# Designing a minibinder for the ascorbate-specific PTS system EIIA component of Bacillota

Target: MLKDFIENRHFIFADSVENWEEAIKLSCKPFIDDATADEAYAQELVESVKKYGPYIVLMPGVALPHSQEGSGSVHKTSISFMKLKNPVSFDENDADMYADLFFTLASCNHDEHLKNMAKLSEMLLNEELVEKLHKVKNEEDLKKLSDEFNI

Starting binder: DDDDDDDEKAAIDIKIFAKITPRLNLQQAKRFARKGDDDSEEKIGRIYRRLQRHKKYLKKILGDDDDVDEVEELFRKAEDKLRDLIRKRR

Co-folded model of the target and the binder:
Amino acid sequence: MLKDFIENRHFIFADSVENWEEAIKLSCKPFIDDATADEAYAQELVESVKKYGPYIVLMPGVALPHSQEGSGSVHKTSISFMKLKNPVSFDENDADMYADLFFTLASCNHDEHLKNMAKLSEMLLNEELVEKLHKVKNEEDLKKLSDEFNI
Amino acid sequence: DDDDDDDEKAAIDIKIFAKITPRLNLQQAKRFARKGDDDSEEKIGRIYRRLQRHKKYLKKILGDDDDVDEVEELFRKAEDKLRDLIRKRR
């Protein structure tokens, strides 16, 4: 999982974003830069959260932006990693609805997507790894965790 | 070509969220229960309310889809285990 983020250059470290919409858009930038997905994909993810609420926040600090429909804007199946120094809120009326870790999913192959979701789920169940992921600041920190956990 | 396959594939991601979210939150609740700090019951109760909110979002996405019953069951199982964790501490 982490080895793939590093190898594909699908990671971002940032200090702050203005709001959750900008966080989702920034998390898609690696996909756009290498043509994994079109710019329209980021807006599709934003519109899904506007329509259905912030279902993508699985627990305080962790978001999985994902589109419900097979998107014509996605050309490769992949996941991006983003760490924000300062968490962003998805609901000012709910203190638990925030994230500083973003695992943004792009899918155009259903079987590959399911395998990625399974790997991501197992990683997120590792409480020690997730605690350390909340503390990463740069690519070097990410590489150290990848080596330490062999992931 | 089978159009039913398209509907099944679109619903699969919501089922995955419905499996992952309760597992992550129940794992945290079990850790709080084992640690046994004075505020463990309050923290577990907060997790219970958080699961209720997530269930509401997923049901909104599914609307009238038959998979609503499966989502409800997955979350109900986790909710029941959370209640048991609070009861067993007493």
């Amino acid at each position: 999982m982490l080895k793939d983020f590093i190898e594909n250059r699908h990671f971002i470290f940032a200090d702050s974003v203005e709001n959750w919409e900008e966080a989702i858009k920034l998390s898609c930038k690696p996909f756009i830069d290498d043509a994994t997905a079109d710019e329209a994909y980021a807006q599709e993810l934003v519109e899904s959260v506007k329509k259905y609420g912030p279902y993508i926040v699985l627990m305080p600090g962790v978001a999985l932006p994902h589109s419900q429909e097979g998107s014509g804007s996605v050309h490769k199946t992949s996941i991006s990693f983003m760490k924000l120094k300062n968490p962003v809120s998805f609901d000012e009326n709910d203190a638990d609805m925030y994230a500083d870790l973003f695992f943004t999913l792009a899918s155009c192959n259903h079987d590959e997507h399911l395998k990625n979701m399974a790997k991501l789920s197992e990683m997120l169940l590792n409480e020690e790894l997730v605690e350390k992921l909340h503390k990463v600041k740069n690519e070097e920190d990410l590489k150290k965790l990848s080596d330490e956990f062999n992931i | 070509d089978d159009d039913d396959d398209d509907d099944e594939k679109a619903a699969i991601d919501i089922k995955i969220f419905a499996k992952i979210t309760p597992r992550l939150n129940l794992q945290q609740a079990k850790r709080f229960a084992r640690k046994g700090d004075d505020d463990s019951e309050e923290k577990i109760g907060r997790i219970y309310r958080r699961l209720q909110r997530h269930k509401k979002y997923l049901k909104k996405i599914l609307g009238d889809d038959d998979d609503v019953d499966e989502v409800e069951e997955l979350f109900r199982k986790a909710e029941d285990k959370l209640r048991d964790l609070i009861r067993k501490r007493r």

All structures and binding outcomes here are computed by a model, not measured.

## Along the two binder helices

What happens when the starting binder, our baseline, takes Ile20 to Met in helix 1 and His54 to Gln in helix 2?

Prediction: The mutant is predicted to impair binding. Met20 keeps isoleucine's contact with target Ser121. Gln54 hydrogen-bonds to the target backbone at Val57 and Leu58, but histidine's packing against Leu58 disappears, as does binder Asn25's hydrogen bond there.

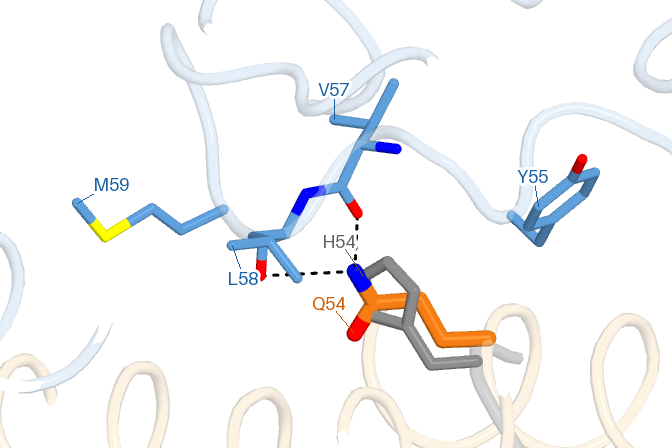
His54 to Gln near target Val57 and Leu58, with the old side chain gray, the new one orange and target residues blue. Only one of the repeated predictions is pictured each time, with dashes for its possible hydrogen bonds; some don't hold up in repeat predictions, and the text doesn't count them.

How does helix 2 respond to Lys60 to Ala with Ile61 to Gln?

Prediction: Together they are expected to impair binding. Ala60 gives up lysine's hydrogen bond to the target's Lys51 backbone and its contact with Tyr52. Ile61 nestles against target Tyr52, Tyr55 and Gln68, whereas polar Gln61 retains only Tyr52.

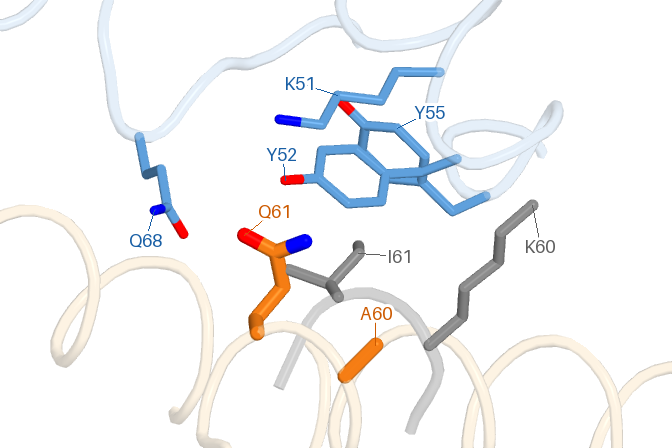
Lys60 to Ala and Ile61 to Gln beside target Lys51, Tyr52, Tyr55 and Gln68.

What about Lys9 to His in helix 1 and Arg50 to Leu in helix 2?

Prediction: Modelled binding is impaired. His9 touches target His110, as lysine does. Leu50 adds contacts with target Met59 and Met97 but cannot form arginine's salt bridge with Asp96, suggesting that charge matters more here than extra packing.

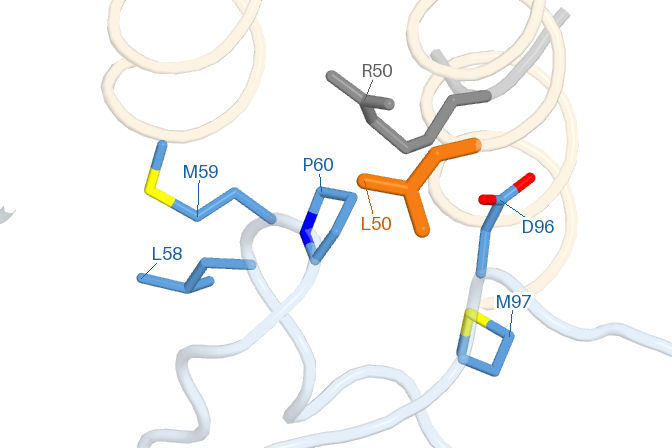
Arg50 to Leu among target Met59, Pro60, Asp96 and Met97.

How does helix 1 fare with Asp13 to Tyr and Thr21 to Trp?

Prediction: These substitutions are predicted to impair binding. Tyr13 trades aspartate's hydrogen bonds with target His66 and His113 for one with His110. Trp21 lies against target Tyr55 and Leu58, where threonine only grazes Leu58. However, binder Phe17 loses Tyr55 and binder Asn25 loses its hydrogen bond, so the large rings may crowd their neighbours.

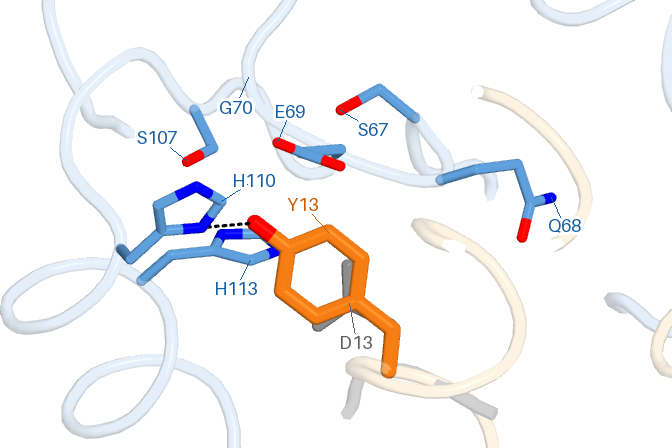
Asp13 to Tyr near target His110 and His113.

What if Ile20 to Met is paired with Arg31 to Glu, also in helix 1?

Prediction: The model expects this to impair binding. Met20 again preserves the contact with target Ser121. Reversing the charge at binder position 31 removes the salt bridge to target Glu127, a plausible cost, although methionine may contribute.

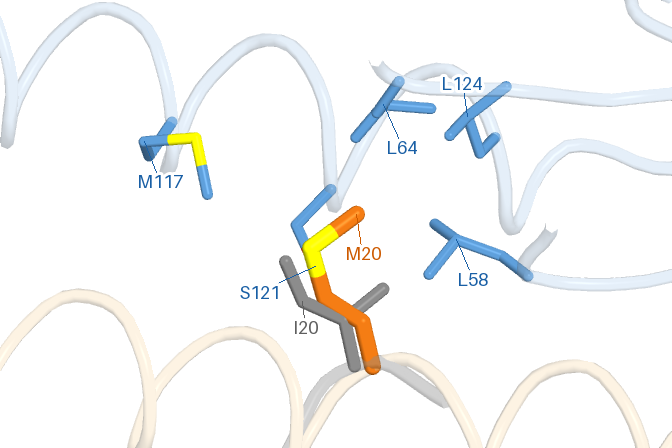
Ile20 to Met near target Met117, Ser121 and Leu124.

## Helix 2 and the target's loops

What follows from Arg50 to Leu with Leu58 to Lys?

Prediction: Impaired binding is the computed result. Binder position 58 only brushes target Tyr55 with either side chain. Leu50 sits against target Met59, Pro60 and Met97, again without the Asp96 salt bridge, while binder Asp13 loses its hydrogen bond to target His113.

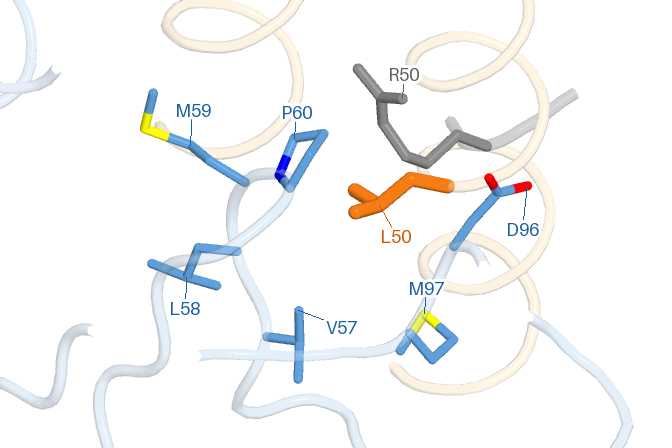
Arg50 to Leu beside target Met59, Pro60, Asp96 and Met97.

How do His54 to Ser and Ile61 to Phe compare with the baseline?

Prediction: The pair is predicted to impair binding. Ser54, probably too short, loses histidine's hold on target Val57 and Leu58. Phe61 keeps target Tyr52 but leaves Tyr55 and Gln68, hinting that shape matters here as well as hydrophobicity.

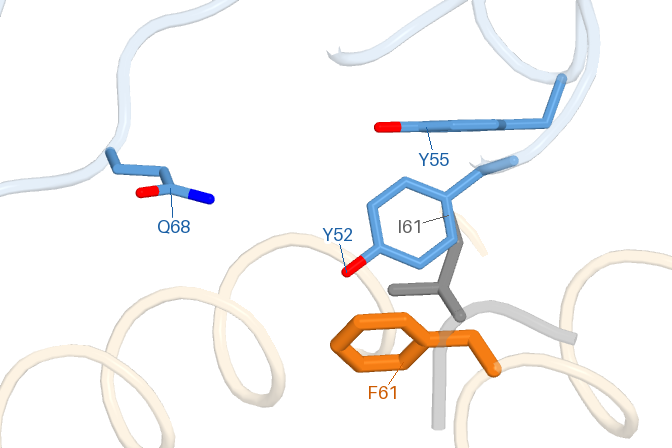
Ile61 to Phe near target Tyr52, Tyr55 and Gln68.

## Helix 1 and the target's helices

What do Asp13 to His and Arg23 to His do together?

Prediction: They are expected to impair binding. His23 maintains arginine's contact with target Leu125. His13 rests against target His113 but makes neither of aspartate's hydrogen bonds, to His66 or His113. Like tyrosine, it may be too bulky for this spot.

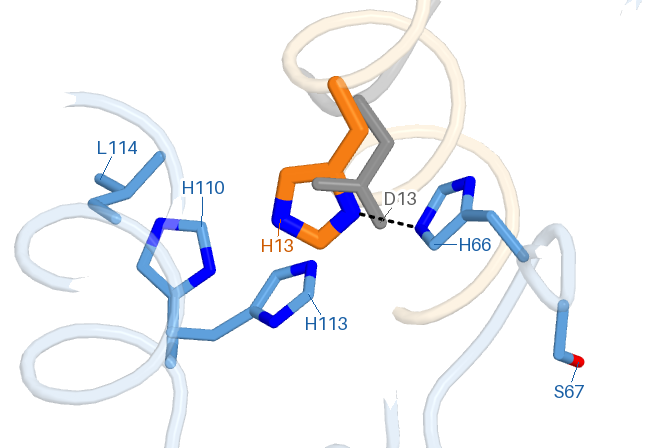
Asp13 to His near target His66 and His113.

And Thr21 to Gly with Arg23 to Glu?

Prediction: Modelled binding is essentially unchanged, and the starting design remains the baseline. Position 21 still only skims target Leu58, and Glu23 still leans on target Leu125. That nonpolar contact apparently needs no particular charge.

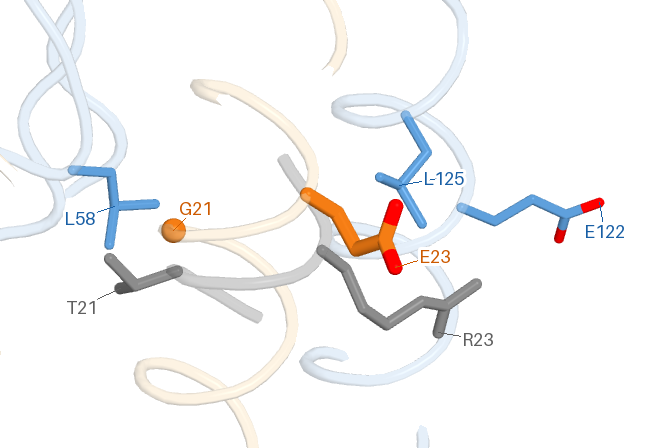
Thr21 to Gly and Arg23 to Glu near target Leu58, Glu122 and Leu125.

## The target's aspartates and histidines

What happens with Arg46 to Tyr and Arg53 to Leu in helix 2?

Prediction: This mutant is predicted to impair binding severely. In the baseline, Arg46 forms a salt bridge with target Asp96, and Arg53 with target Asp94. Neither replacement is charged, which may explain the result, but the mutant cannot be placed reliably enough to read its contacts.

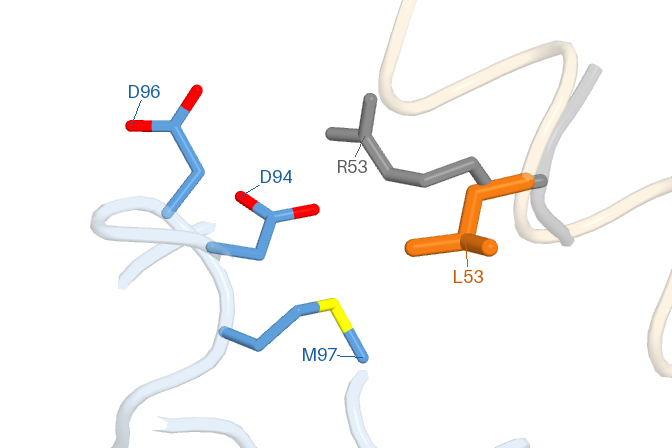
Arg53 to Leu near target Asp94, Asp96 and Met97.

What happens with Asp13 to Thr and Phe32 to Tyr in helix 1?

Prediction: This mutant is predicted to improve binding and becomes the baseline. Compact Thr13 keeps the contact with target His66 and the hydrogen bond to His113, though not the one to His66. Binder Ile14 gains target Tyr55, binder Ile20 gains Leu58, and binder His54 hydrogen-bonds to the Tyr55 backbone. Position 32 makes no lasting target contact either way, but the two substitutions' effects cannot be separated.

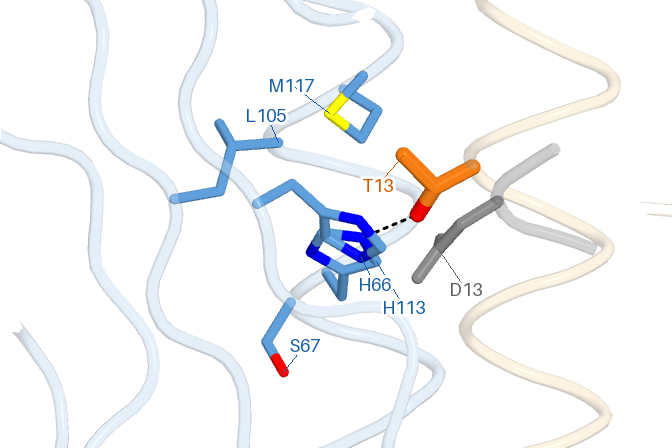
Asp13 to Thr near target His66 and His113.

How does this baseline respond to Arg50 to Asp and Ile61 to His in helix 2?

Prediction: Computed binding is greatly impaired. The mutant's placement is too uncertain to show contacts. Chemically, Asp50 could repel target Asp96, arginine's former partner, and polar His61 may suit target Tyr52 and Tyr55 less well than isoleucine.

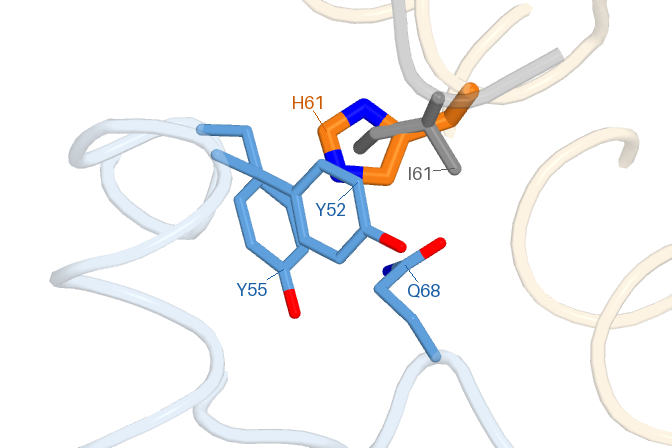
Ile61 to His near target Tyr52, Tyr55 and Gln68.

What about Arg50 to Glu with Tyr57 to Phe, in the same helix?

Prediction: The model expects these to impair binding sharply. Phe57 preserves tyrosine's contacts with target Gly53, Pro54 and Tyr55. Glu50 still touches target Pro60 but puts a negative charge beside Asp96, making repulsion the likelier cause. Helix 1 also loses contacts with target Gln68, Gly70 and Leu114.

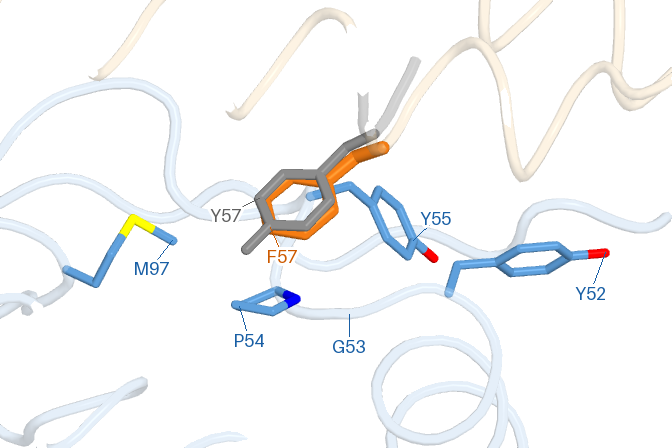
Tyr57 to Phe beside target Gly53, Pro54 and Tyr55.

## The target loop from Tyr55 to Pro60

How do Arg53 to Gly and His54 to Gln fare?

Prediction: They are predicted to impair binding. Gly53 has no side chain to pair with target Asp94, and may loosen helix 2. Gln54 exchanges histidine's hold on target Tyr55 for hydrogen bonds to the backbone of Val57 and Leu58. As with the earlier Gln54 mutant, binder Asn25 loses its bond to Leu58, so the two may compete.

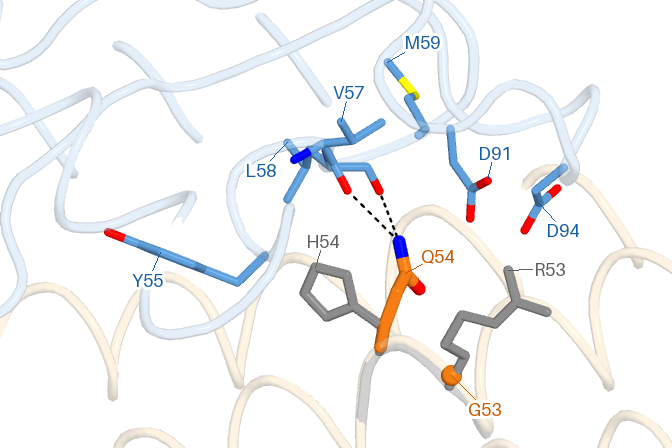
Arg53 to Gly and His54 to Gln near target Val57, Leu58 and Asp94.

What follows from Arg23 to His with His54 to Ile?

Prediction: A large impairment of binding is expected. His23 stays against target Leu125. Ile54 has no polar group to replace histidine's hydrogen bond to the target's Tyr55 backbone, and scarcely reaches Val57 and Leu58. Binder Arg50 also loses its salt bridge with target Asp96, which may compound the loss.

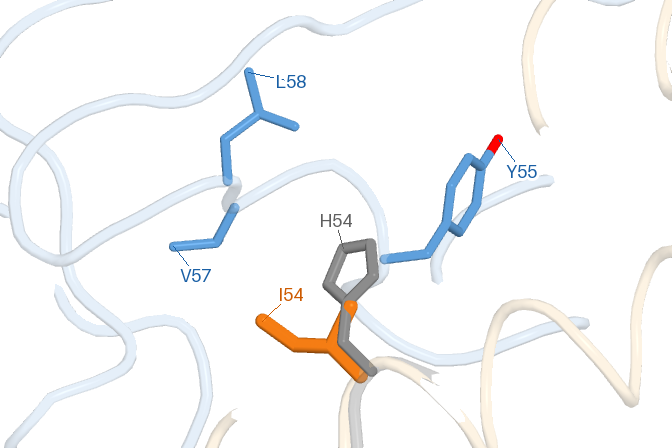
His54 to Ile near target Tyr55, Val57 and Leu58.

## Around target His110 and neighbouring patches

What do Lys9 to Gln and Leu24 to Tyr do in helix 1?

Prediction: In the model, they impair binding. Gln9 keeps target His110, adds His113 and hydrogen-bonds to Ser107. Tyr24 retains target Met59 and gains Pro60, but abandons Leu124 and Leu125, a hydrophobic patch that seems to fit leucine better.

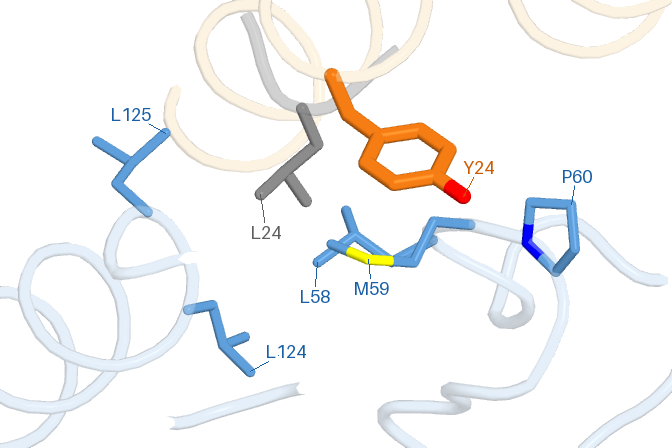
Leu24 to Tyr near target Met59, Pro60, Leu124 and Leu125.

What do Lys9 to Leu in helix 1 and Arg53 to Lys in helix 2 do?

Prediction: They are predicted to improve binding, and both are carried forward. Where lysine touches just target His110, Leu9 also fits against Ser107, Cys108 and His113. Lys53 stays positive, forming salt bridges with target Asp91 as well as arginine's partner, Asp94. Either substitution could account for the gain.

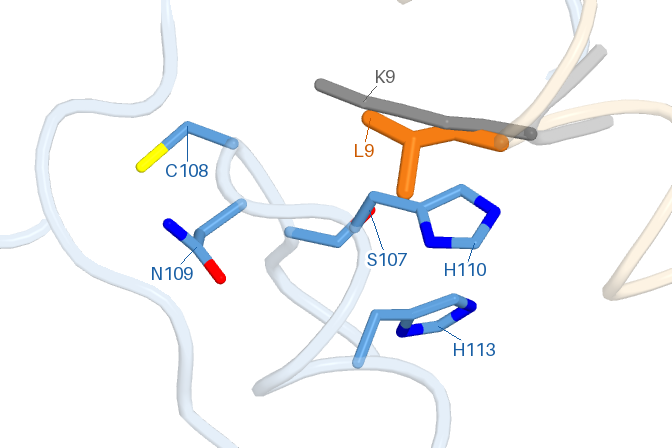
Lys9 to Leu among target Ser107, Cys108, His110 and His113.

## The whole interface

The best design combines Lys9 to Leu, Asp13 to Thr, Phe32 to Tyr and Arg53 to Lys. It is predicted to improve binding greatly over the start, with a confidently modelled interface.

Final binder: DDDDDDDELAAITIKIFAKITPRLNLQQAKRYARKGDDDSEEKIGRIYRRLQKHKKYLKKILGDDDDVDEVEELFRKAEDKLRDLIRKRR

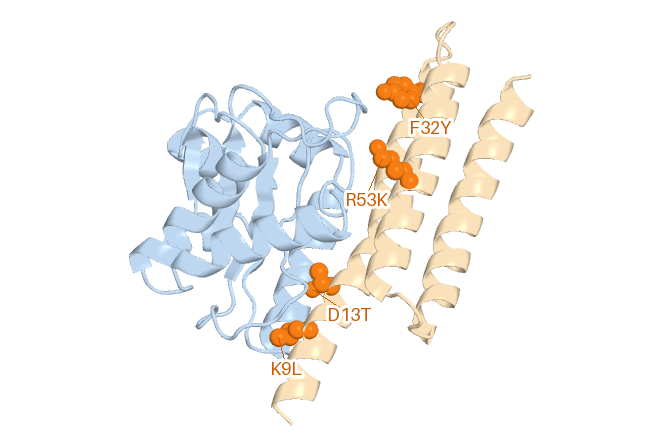
The final complex, with the target pale blue, the binder pale orange and side chains that differ from the start as orange spheres.

What does this target want? Since substitutions come in pairs, preferences at single positions are inferences. On helix 1, the predictions favor leucine at 9 against target Ser107, Cys108, His110 and His113, and a small hydrogen-bonding side chain, such as threonine, at 13. Binder Phe17, Ile20 and Leu24 cover hydrophobic surface around target Leu58, Asn25 hydrogen-bonds to its backbone, and Arg31 pairs with target Glu127.

On helix 2, they favor positive charges at 46, 50 and 53, facing target Asp91, Asp94 and Asp96. They also favor histidine at 54 to bond with the target backbone, an aromatic ring at 57, and Lys60 and Ile61 beside target Tyr52.

The predictions argue most strongly against acidic residues at 50, removing the charges at 46 and 53 together, and isoleucine at 54. They also discourage bulky rings at 13 and 24, and polar or aromatic replacements for Ile61.